Minibinder variants against a Streptomyces STAS domain-containing protein

Target sequence: MEAPRVTVDAETDGVCVVACSGEFDQDTVGLLRDACERETTGAQLLVLDVRGVTFADSSFLNALIRLRHTRPLALAGPLPAQLHRLLNLTGAIALFEVREAGAA

Starting binder: SRREEIAREILRLLLEEAERMREEGEIEEPIYEVVVELIRFAGKLPSPEDFEEAIRFIMRLMANQSPLPEEFKRRIEELLRELRGL

Folding the sequences together gives this model.
């Protein structure tokens, strides 16, 4: 099982990419919140690359909702299977813009 | 039908609890708004298994904001058990 990781890429053209990998629950979702608060405050758009997320629960969704509320947010897909199922099942997928990671 | 009646009651109770939490400052407004939309979406799910899973997820989303009353949780579990038995 993968330890949770959050990394923030340097801002380019007002866009800040935050990459998430591993398992996120109530004990680990703070890594995402802390990284966004410290390292992305100037960005015009936050792109959350969730392709490496192997587990997400309601705490992760709460964090996404808060980010979406406070700043422009998109998710970089394709969404991992577990996260995609969670968002589809609950209808929450409609709340987020999902962008395909088209560039190699 | 009996299935539809039970599902409708579950959704009513969830919405009622979310509104109470909002009024008492127990849930942040953006989370409340999402919860309301998820409750409405759950009402459109065709599968009882998917419906139950959605209800449990919505309750966990609410519980991350503030602890849910034990009587409310017990009532929802009772209704879900009844729904599963149909």
């Amino acid at each position: 099982m993968e330890a949770p990781r959050v990394t923030v890429d340097a801002e380019t053209d007002g866009v800040c990419v935050v990459a998430c990998s591993g398992e996120f629950d109530q004990d680990t979702v703070g890594l995402l919140r802390d990284a966004c608060e410290r390292e992305t405050t100037g960005a015009q758009l936050l792109v959350l690359d969730v392709r490496g997320v192997t587990f997400a629960d309601s705490s992760f969704l709460n964090a996404l909702i808060r980010l979406r509320h406070t700043r422009p947010l998109a998710l970089a897909g394709p969404l991992p299977a577990q996260l995609h199922r969670l968002l589809n099942l609950t209808g929450a997928i409609a709340l987020f813009e999902v962008r395909e990671a088209g560039a190699a | 039908s009996r299935r539809e009646e039970i599902a409708r009651e579950i959704l009513r109770l969830l919405l009622e609890e979310a509104e109470r939490m909002r009024e008492e400052g127990e849930i942040e407004e953006p989370i409340y708004e999402v919860v309301v939309e998820l409750i409405r979406f759950a009402g459109k799910l065709p599968s009882p298994e998917d419906f139950e899973e959605a209800i449990r997820f919505i309750m966990r989303l609410m519980a991350n904001q503030s602890p849910l009353p034990e009587e409310f949780k017990r009532r929802i579990e009772e209704l879900l058990r009844e729904l599963r038995g149909l």

All structures and changes in binding here are predictions, not measurements.

Step 1. Problem: With Ile31 to Glu in helix 2 and Leu45 to Gln in a loop, is the binder stronger or weaker than the starting design? Solution: Predicted weaker. Binder Ile31 rests against target Asn62 and Ile65, while Leu45 only grazes target Leu89. The variant cannot be placed reliably. Burying a charge at 31 may be costly, but neither edit is tested alone.

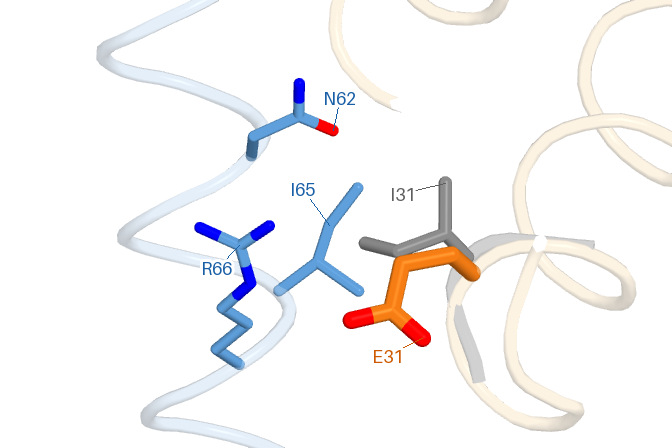
Ile31 to Glu, overlaid on the earlier pose, with the old side chain gray, the new one orange and target Asn62, Ile65 and Arg66 blue. Dashes in these pictures mark polar contacts in a single prediction; a bond that most other predictions lack is treated as absent in the text.

Step 2. Problem: Do Leu61 to Ile and Asn64 to Thr, in helix 3, leave the target bound more firmly? Solution: No, less firmly in the prediction. Binder Leu61 meets target Ser58 and Leu61, and binder Asn64 hydrogen-bonds to target Ser58 and Ser59. No dependable pose emerges, and either edit could be responsible.

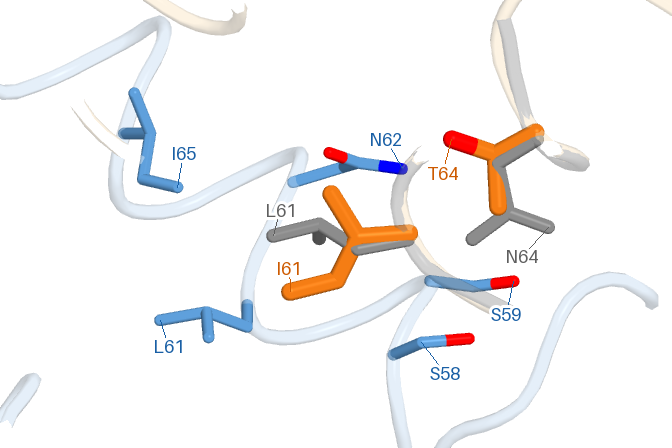
Leu61 to Ile and Asn64 to Thr, overlaid on the earlier pose near target Ser58, Ser59 and Leu61.

Step 3. Problem: How does binder Leu61 to Thr alone affect recognition? Solution: Predicted recognition suffers. The new contacts are uncertain, but the smaller, polar threonine probably covers target Ser58 and Leu61 poorly.

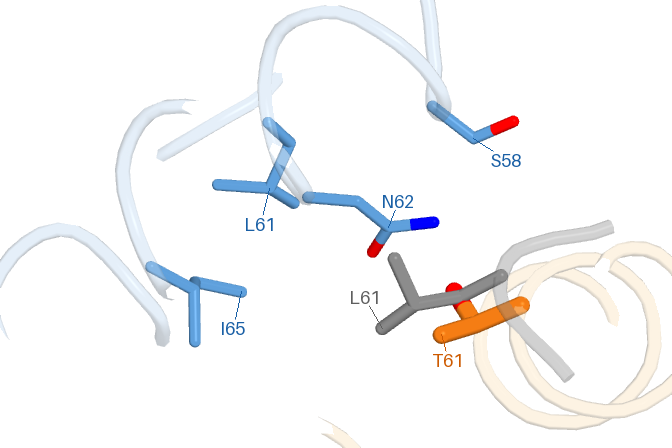
Binder Leu61 to Thr beside target Ser58, Leu61, Asn62 and Ile65.

Step 4. Problem: How would Leu38 to Asn, in helix 2, change engagement with the target? Solution: It weakens modelled engagement. The leucine lies against target Thr90 and Ala92, whereas the variant finds no convincing position. Asparagine's amide may lack hydrogen-bond partners there.

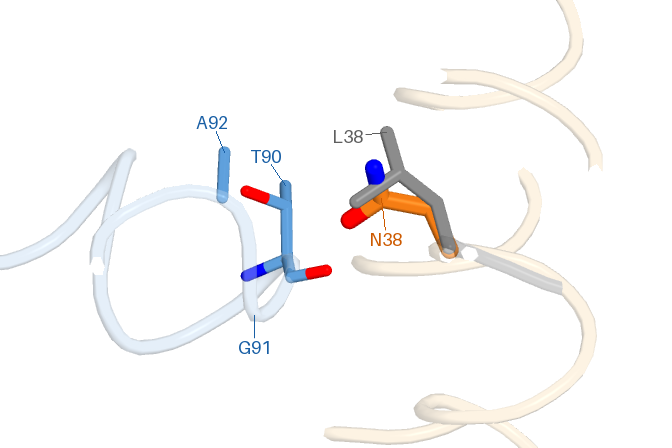
Leu38 to Asn, overlaid on the earlier pose near target Thr90, Gly91 and Ala92.

Step 5. Problem: Is the Asn64 to Ser variant a stronger or weaker binder? Solution: Predicted weaker, so the starting design remains the current lead. The pose is unresolved, but serine is probably too short to reproduce the amide's hydrogen bonds to target Ser58 and Ser59.

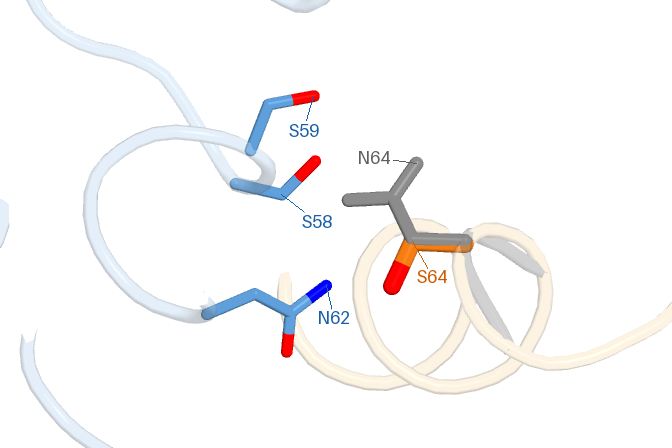
Asn64 to Ser, overlaid on the earlier pose near target Ser58, Ser59 and Asn62.

Step 6. Problem: Does Phe41 to His, in helix 2, leave the target bound more firmly? Solution: Yes, far more firmly as computed, and this becomes the current lead. Both rings sit against target Thr90 and Gly91, but histidine also hydrogen-bonds to the backbone of target Leu89. That polar anchor likely explains the gain.

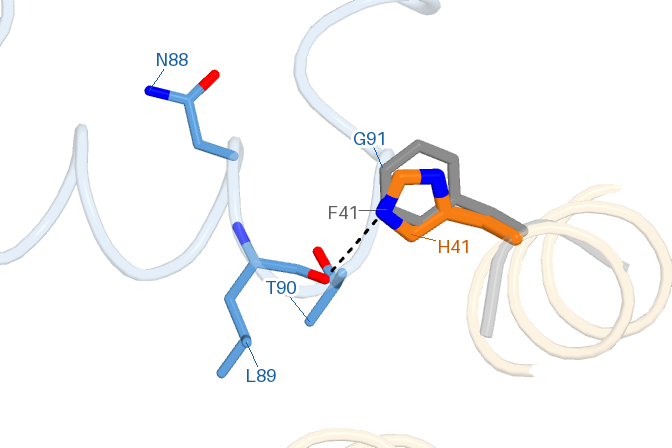
Phe41 to His beside target Asn88, Leu89, Thr90 and Gly91.

Step 7. Problem: What does Phe57 to Ile, in helix 3, do to recognition? Solution: Predicted recognition looks essentially the same, and the edit is not kept. Isoleucine still touches target Leu86 and Thr90 but gives up Ser58 and Leu61. Nearby contacts also shift, and a new salt bridge from binder Asp50 to target Arg85 may offset the losses.

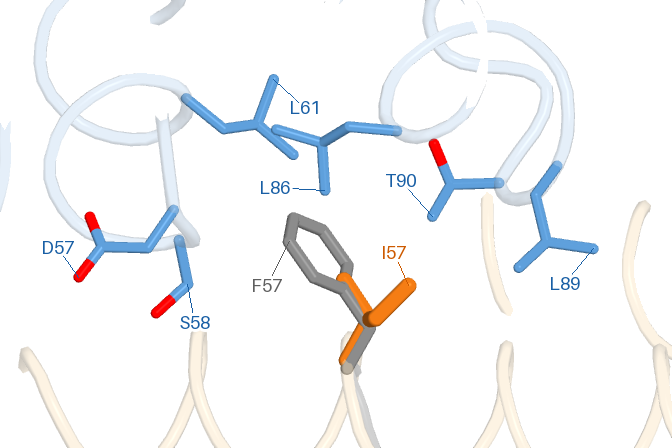
Phe57 to Ile among target Ser58, Leu61, Leu86 and Thr90.

Step 8. Problem: How would His41 to Tyr change engagement? Solution: It greatly weakens predicted engagement. Tyrosine retains contact with target Thr90 and Gly91 but, like phenylalanine, makes no bond to the Leu89 backbone. The placement of histidine's ring nitrogen appears to matter more than simply having a polar ring.

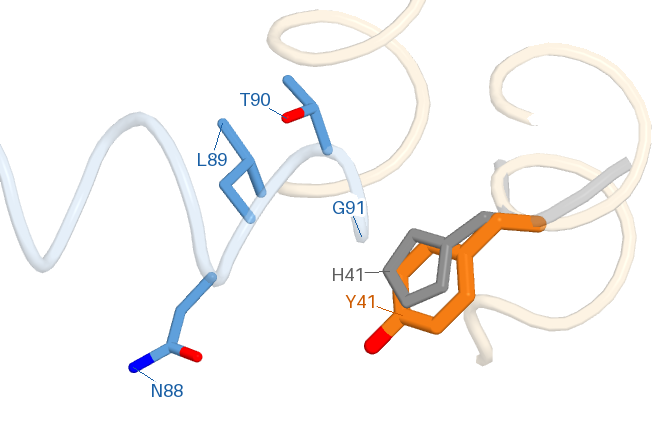
His41 to Tyr beside target Asn88, Leu89, Thr90 and Gly91.

Step 9. Problem: Does Glu53 to Asp, in helix 3, give a stronger or weaker binder? Solution: Much weaker, by prediction. Contact with target Leu89 survives, but the salt bridge to target Arg85 disappears, as does the hydrogen bond from binder His41. Aspartate has the same charge but, one carbon shorter, seemingly lacks the reach.

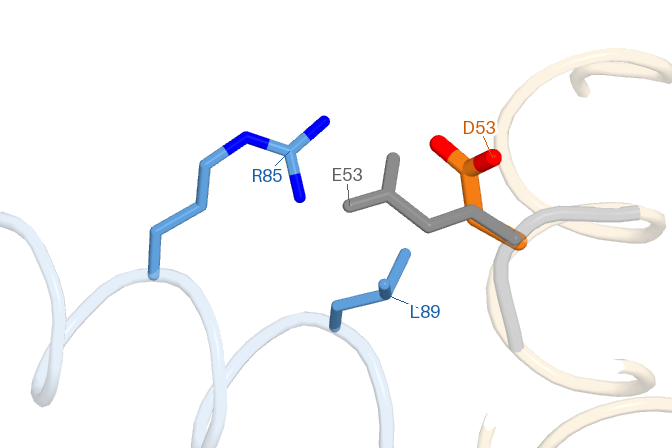
Glu53 to Asp beside target Arg85 and Leu89.

Step 10. Problem: Do Val34 to Phe in helix 2 and Asp50 to Val in helix 3 give a firmer hold? Solution: No, the predicted hold is far looser. In the current lead, Val34 nestles against target Ile65 and Leu95, and Asp50 against target Leu89. The variant has no trustworthy pose. Phenylalanine may crowd its site, though this pair cannot establish that.

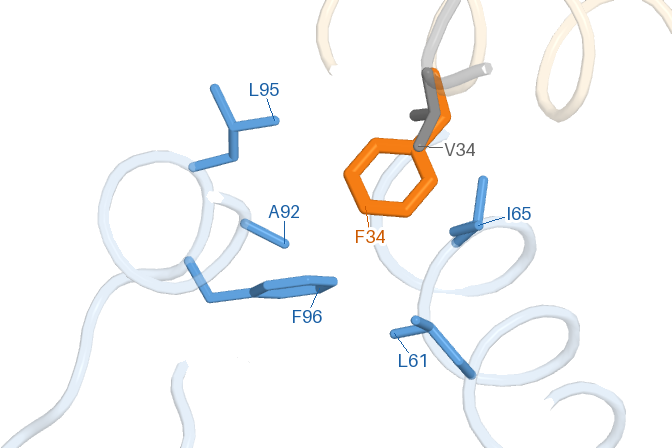
Val34 to Phe among target Leu61, Ile65, Ala92, Leu95 and Phe96.

Step 11. Problem: How does Asp50 to Val alone affect recognition? Solution: Modelled recognition suffers badly. Valine scarcely reaches target Leu89, and binder His41 and Asn64 lose their bonds to the target backbone. Aspartate may help seat the whole interface, and its loss could suffice to explain step 10.

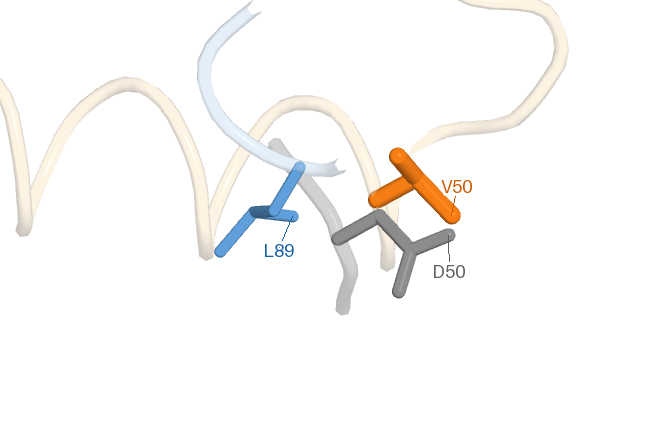
Asp50 to Val beside target Leu89.

Step 12. Problem: How would Arg60 to Gly, in helix 3, change engagement? Solution: It strengthens predicted engagement and is carried forward. Either residue only brushes target Ser58. Binder Leu38 gains contact with target Gly91, while binder Asn64 loses its packing against Ser58. These shifts do not explain the improvement.

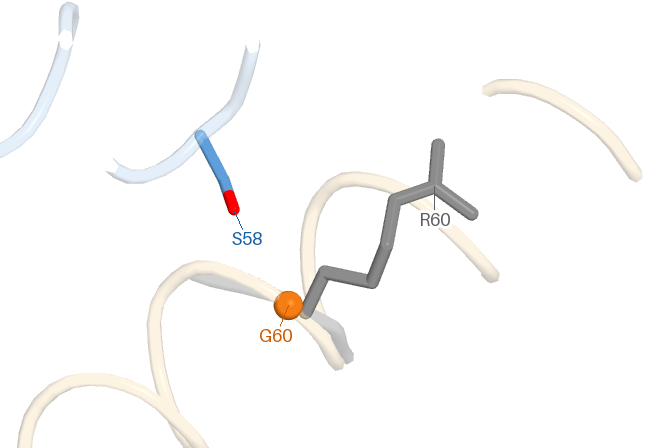
Arg60 to Gly beside target Ser58.

Step 13. Problem: Is the binder stronger or weaker with its Leu61 to Met edit? Solution: Predicted stronger, making this the current lead. Methionine keeps contact with target Ser58 and Leu61 and the backbone hydrogen bond to Asn62, though it no longer packs against Asn62. Binder Gly60's backbone gains a bond to target Ser58, while binder Asn64 and Gln65 lose theirs to Ser58 and Asn62, respectively. A flexible, unbranched side chain may let the helix settle better.

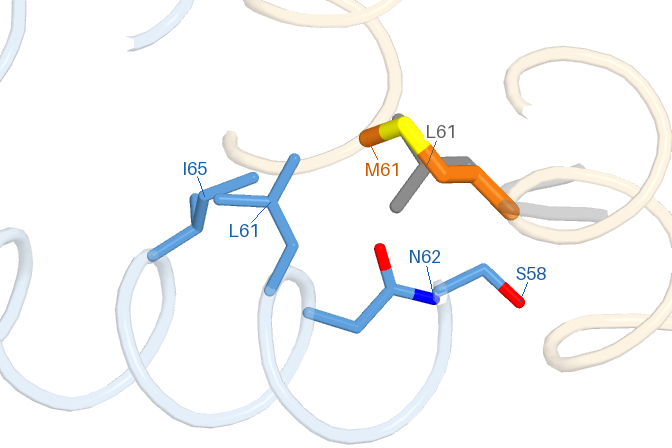
Binder Leu61 to Met beside target Ser58, Leu61, Asn62 and Ile65.

Step 14. Problem: Does the loop edit Leu45 to Val leave the target bound more firmly? Solution: No, about as firmly in the prediction, so leucine stays. Both side chains merely skim target Leu89, suggesting a peripheral position.

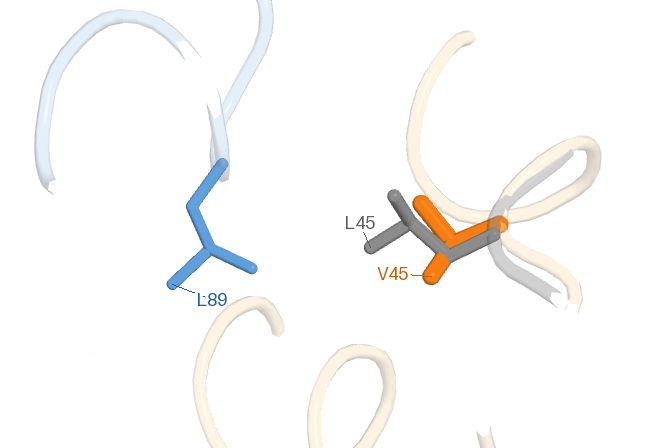
Leu45 to Val beside target Leu89.

Step 15. Problem: What do Ala54 to Pro and Gln65 to Glu, in helix 3, do to recognition? Solution: Computed recognition is much the same, and neither is kept. Both sites go from marginal to real contact: proline presses on target Leu89, and glutamate hydrogen-bonds to target Asn62 and pairs with Arg66. However, binder His41 loses its bond to Leu89 and binder Asp50 its packing there, so gains and losses may cancel.

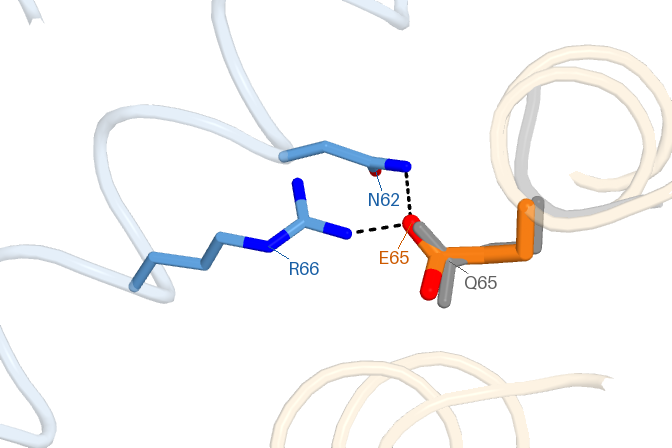
Gln65 to Glu beside target Asn62 and Arg66.

Step 16. Problem: How would the loop edit Glu28 to Tyr change engagement? Solution: It leaves predicted engagement about unchanged, and glutamate stays. The salt bridge to target Arg66 goes, along with some helix 2 packing. Binder Ile27, Glu29 and Pro30 may compensate by meeting target Arg66, His69 and Ile65, respectively.

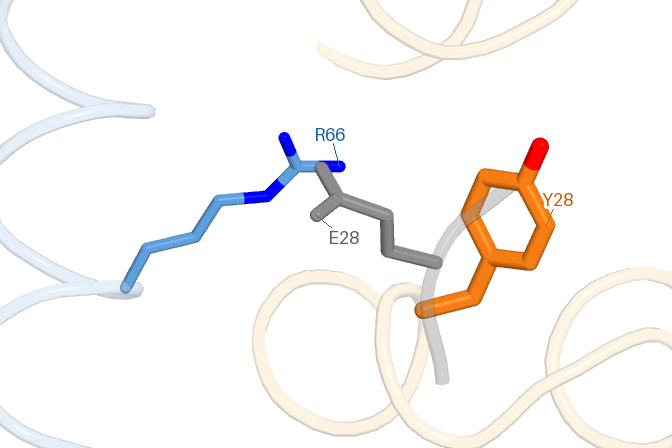
Glu28 to Tyr beside target Arg66.

Step 17. Problem: Do Leu38 to Ala and Phe57 to Ile together give a stronger or weaker binder? Solution: Predicted stronger, and both are kept. Alanine retains target Thr90 but releases Gly91 and Ala92. Isoleucine keeps target Leu86 and Thr90, trading packing against Asp57, Ser58 and Leu61 for Leu89 and a backbone hydrogen bond to Ser58. Binder His41 switches its bond to the backbone of target Asn88. Smaller side chains may allow a closer fit, but neither edit earns sole credit, since Ile57 is neutral in an earlier background and Ala38 is never tried alone.

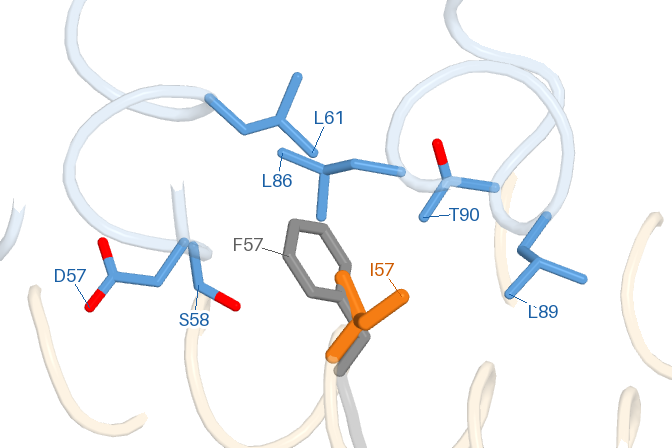
Phe57 to Ile among target Ser58, Leu86, Leu89 and Thr90.

The best design overall carries Leu38 to Ala, Phe41 to His, Phe57 to Ile, Arg60 to Gly and Leu61 to Met. Its interface is confidently modelled, and it is predicted to bind far better than the start.

Final binder: SRREEIAREILRLLLEEAERMREEGEIEEPIYEVVVEAIRHAGKLPSPEDFEEAIRIIMGMMANQSPLPEEFKRRIEELLRELRGL

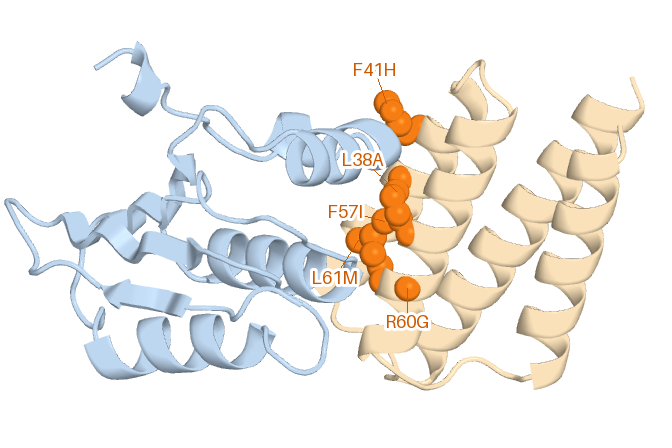
The final complex, with the target pale blue, the binder pale orange and side chains that differ from the start as orange spheres.

Against this target, the predictions favor a nonpolar face edged with well-placed polar groups. On the binder, that means histidine at 41 to bond with the target backbone at Asn88 or Leu89, Asp50 and Glu53 near target Arg85 and Leu89, and Asn64 beside target Ser59. Between them, they favor methionine at 61 and the compact pairing of Ala38 with Ile57, while Ile31 and Val34 cover target Ile65. Glycine is preferred to arginine at 60, for unclear reasons, and positions 28, 45, 54 and 65 tolerate some change. The predictions argue against phenylalanine or tyrosine at 41, shorter side chains at 53 or 64, valine at 50, and small polar residues at 38 or 61.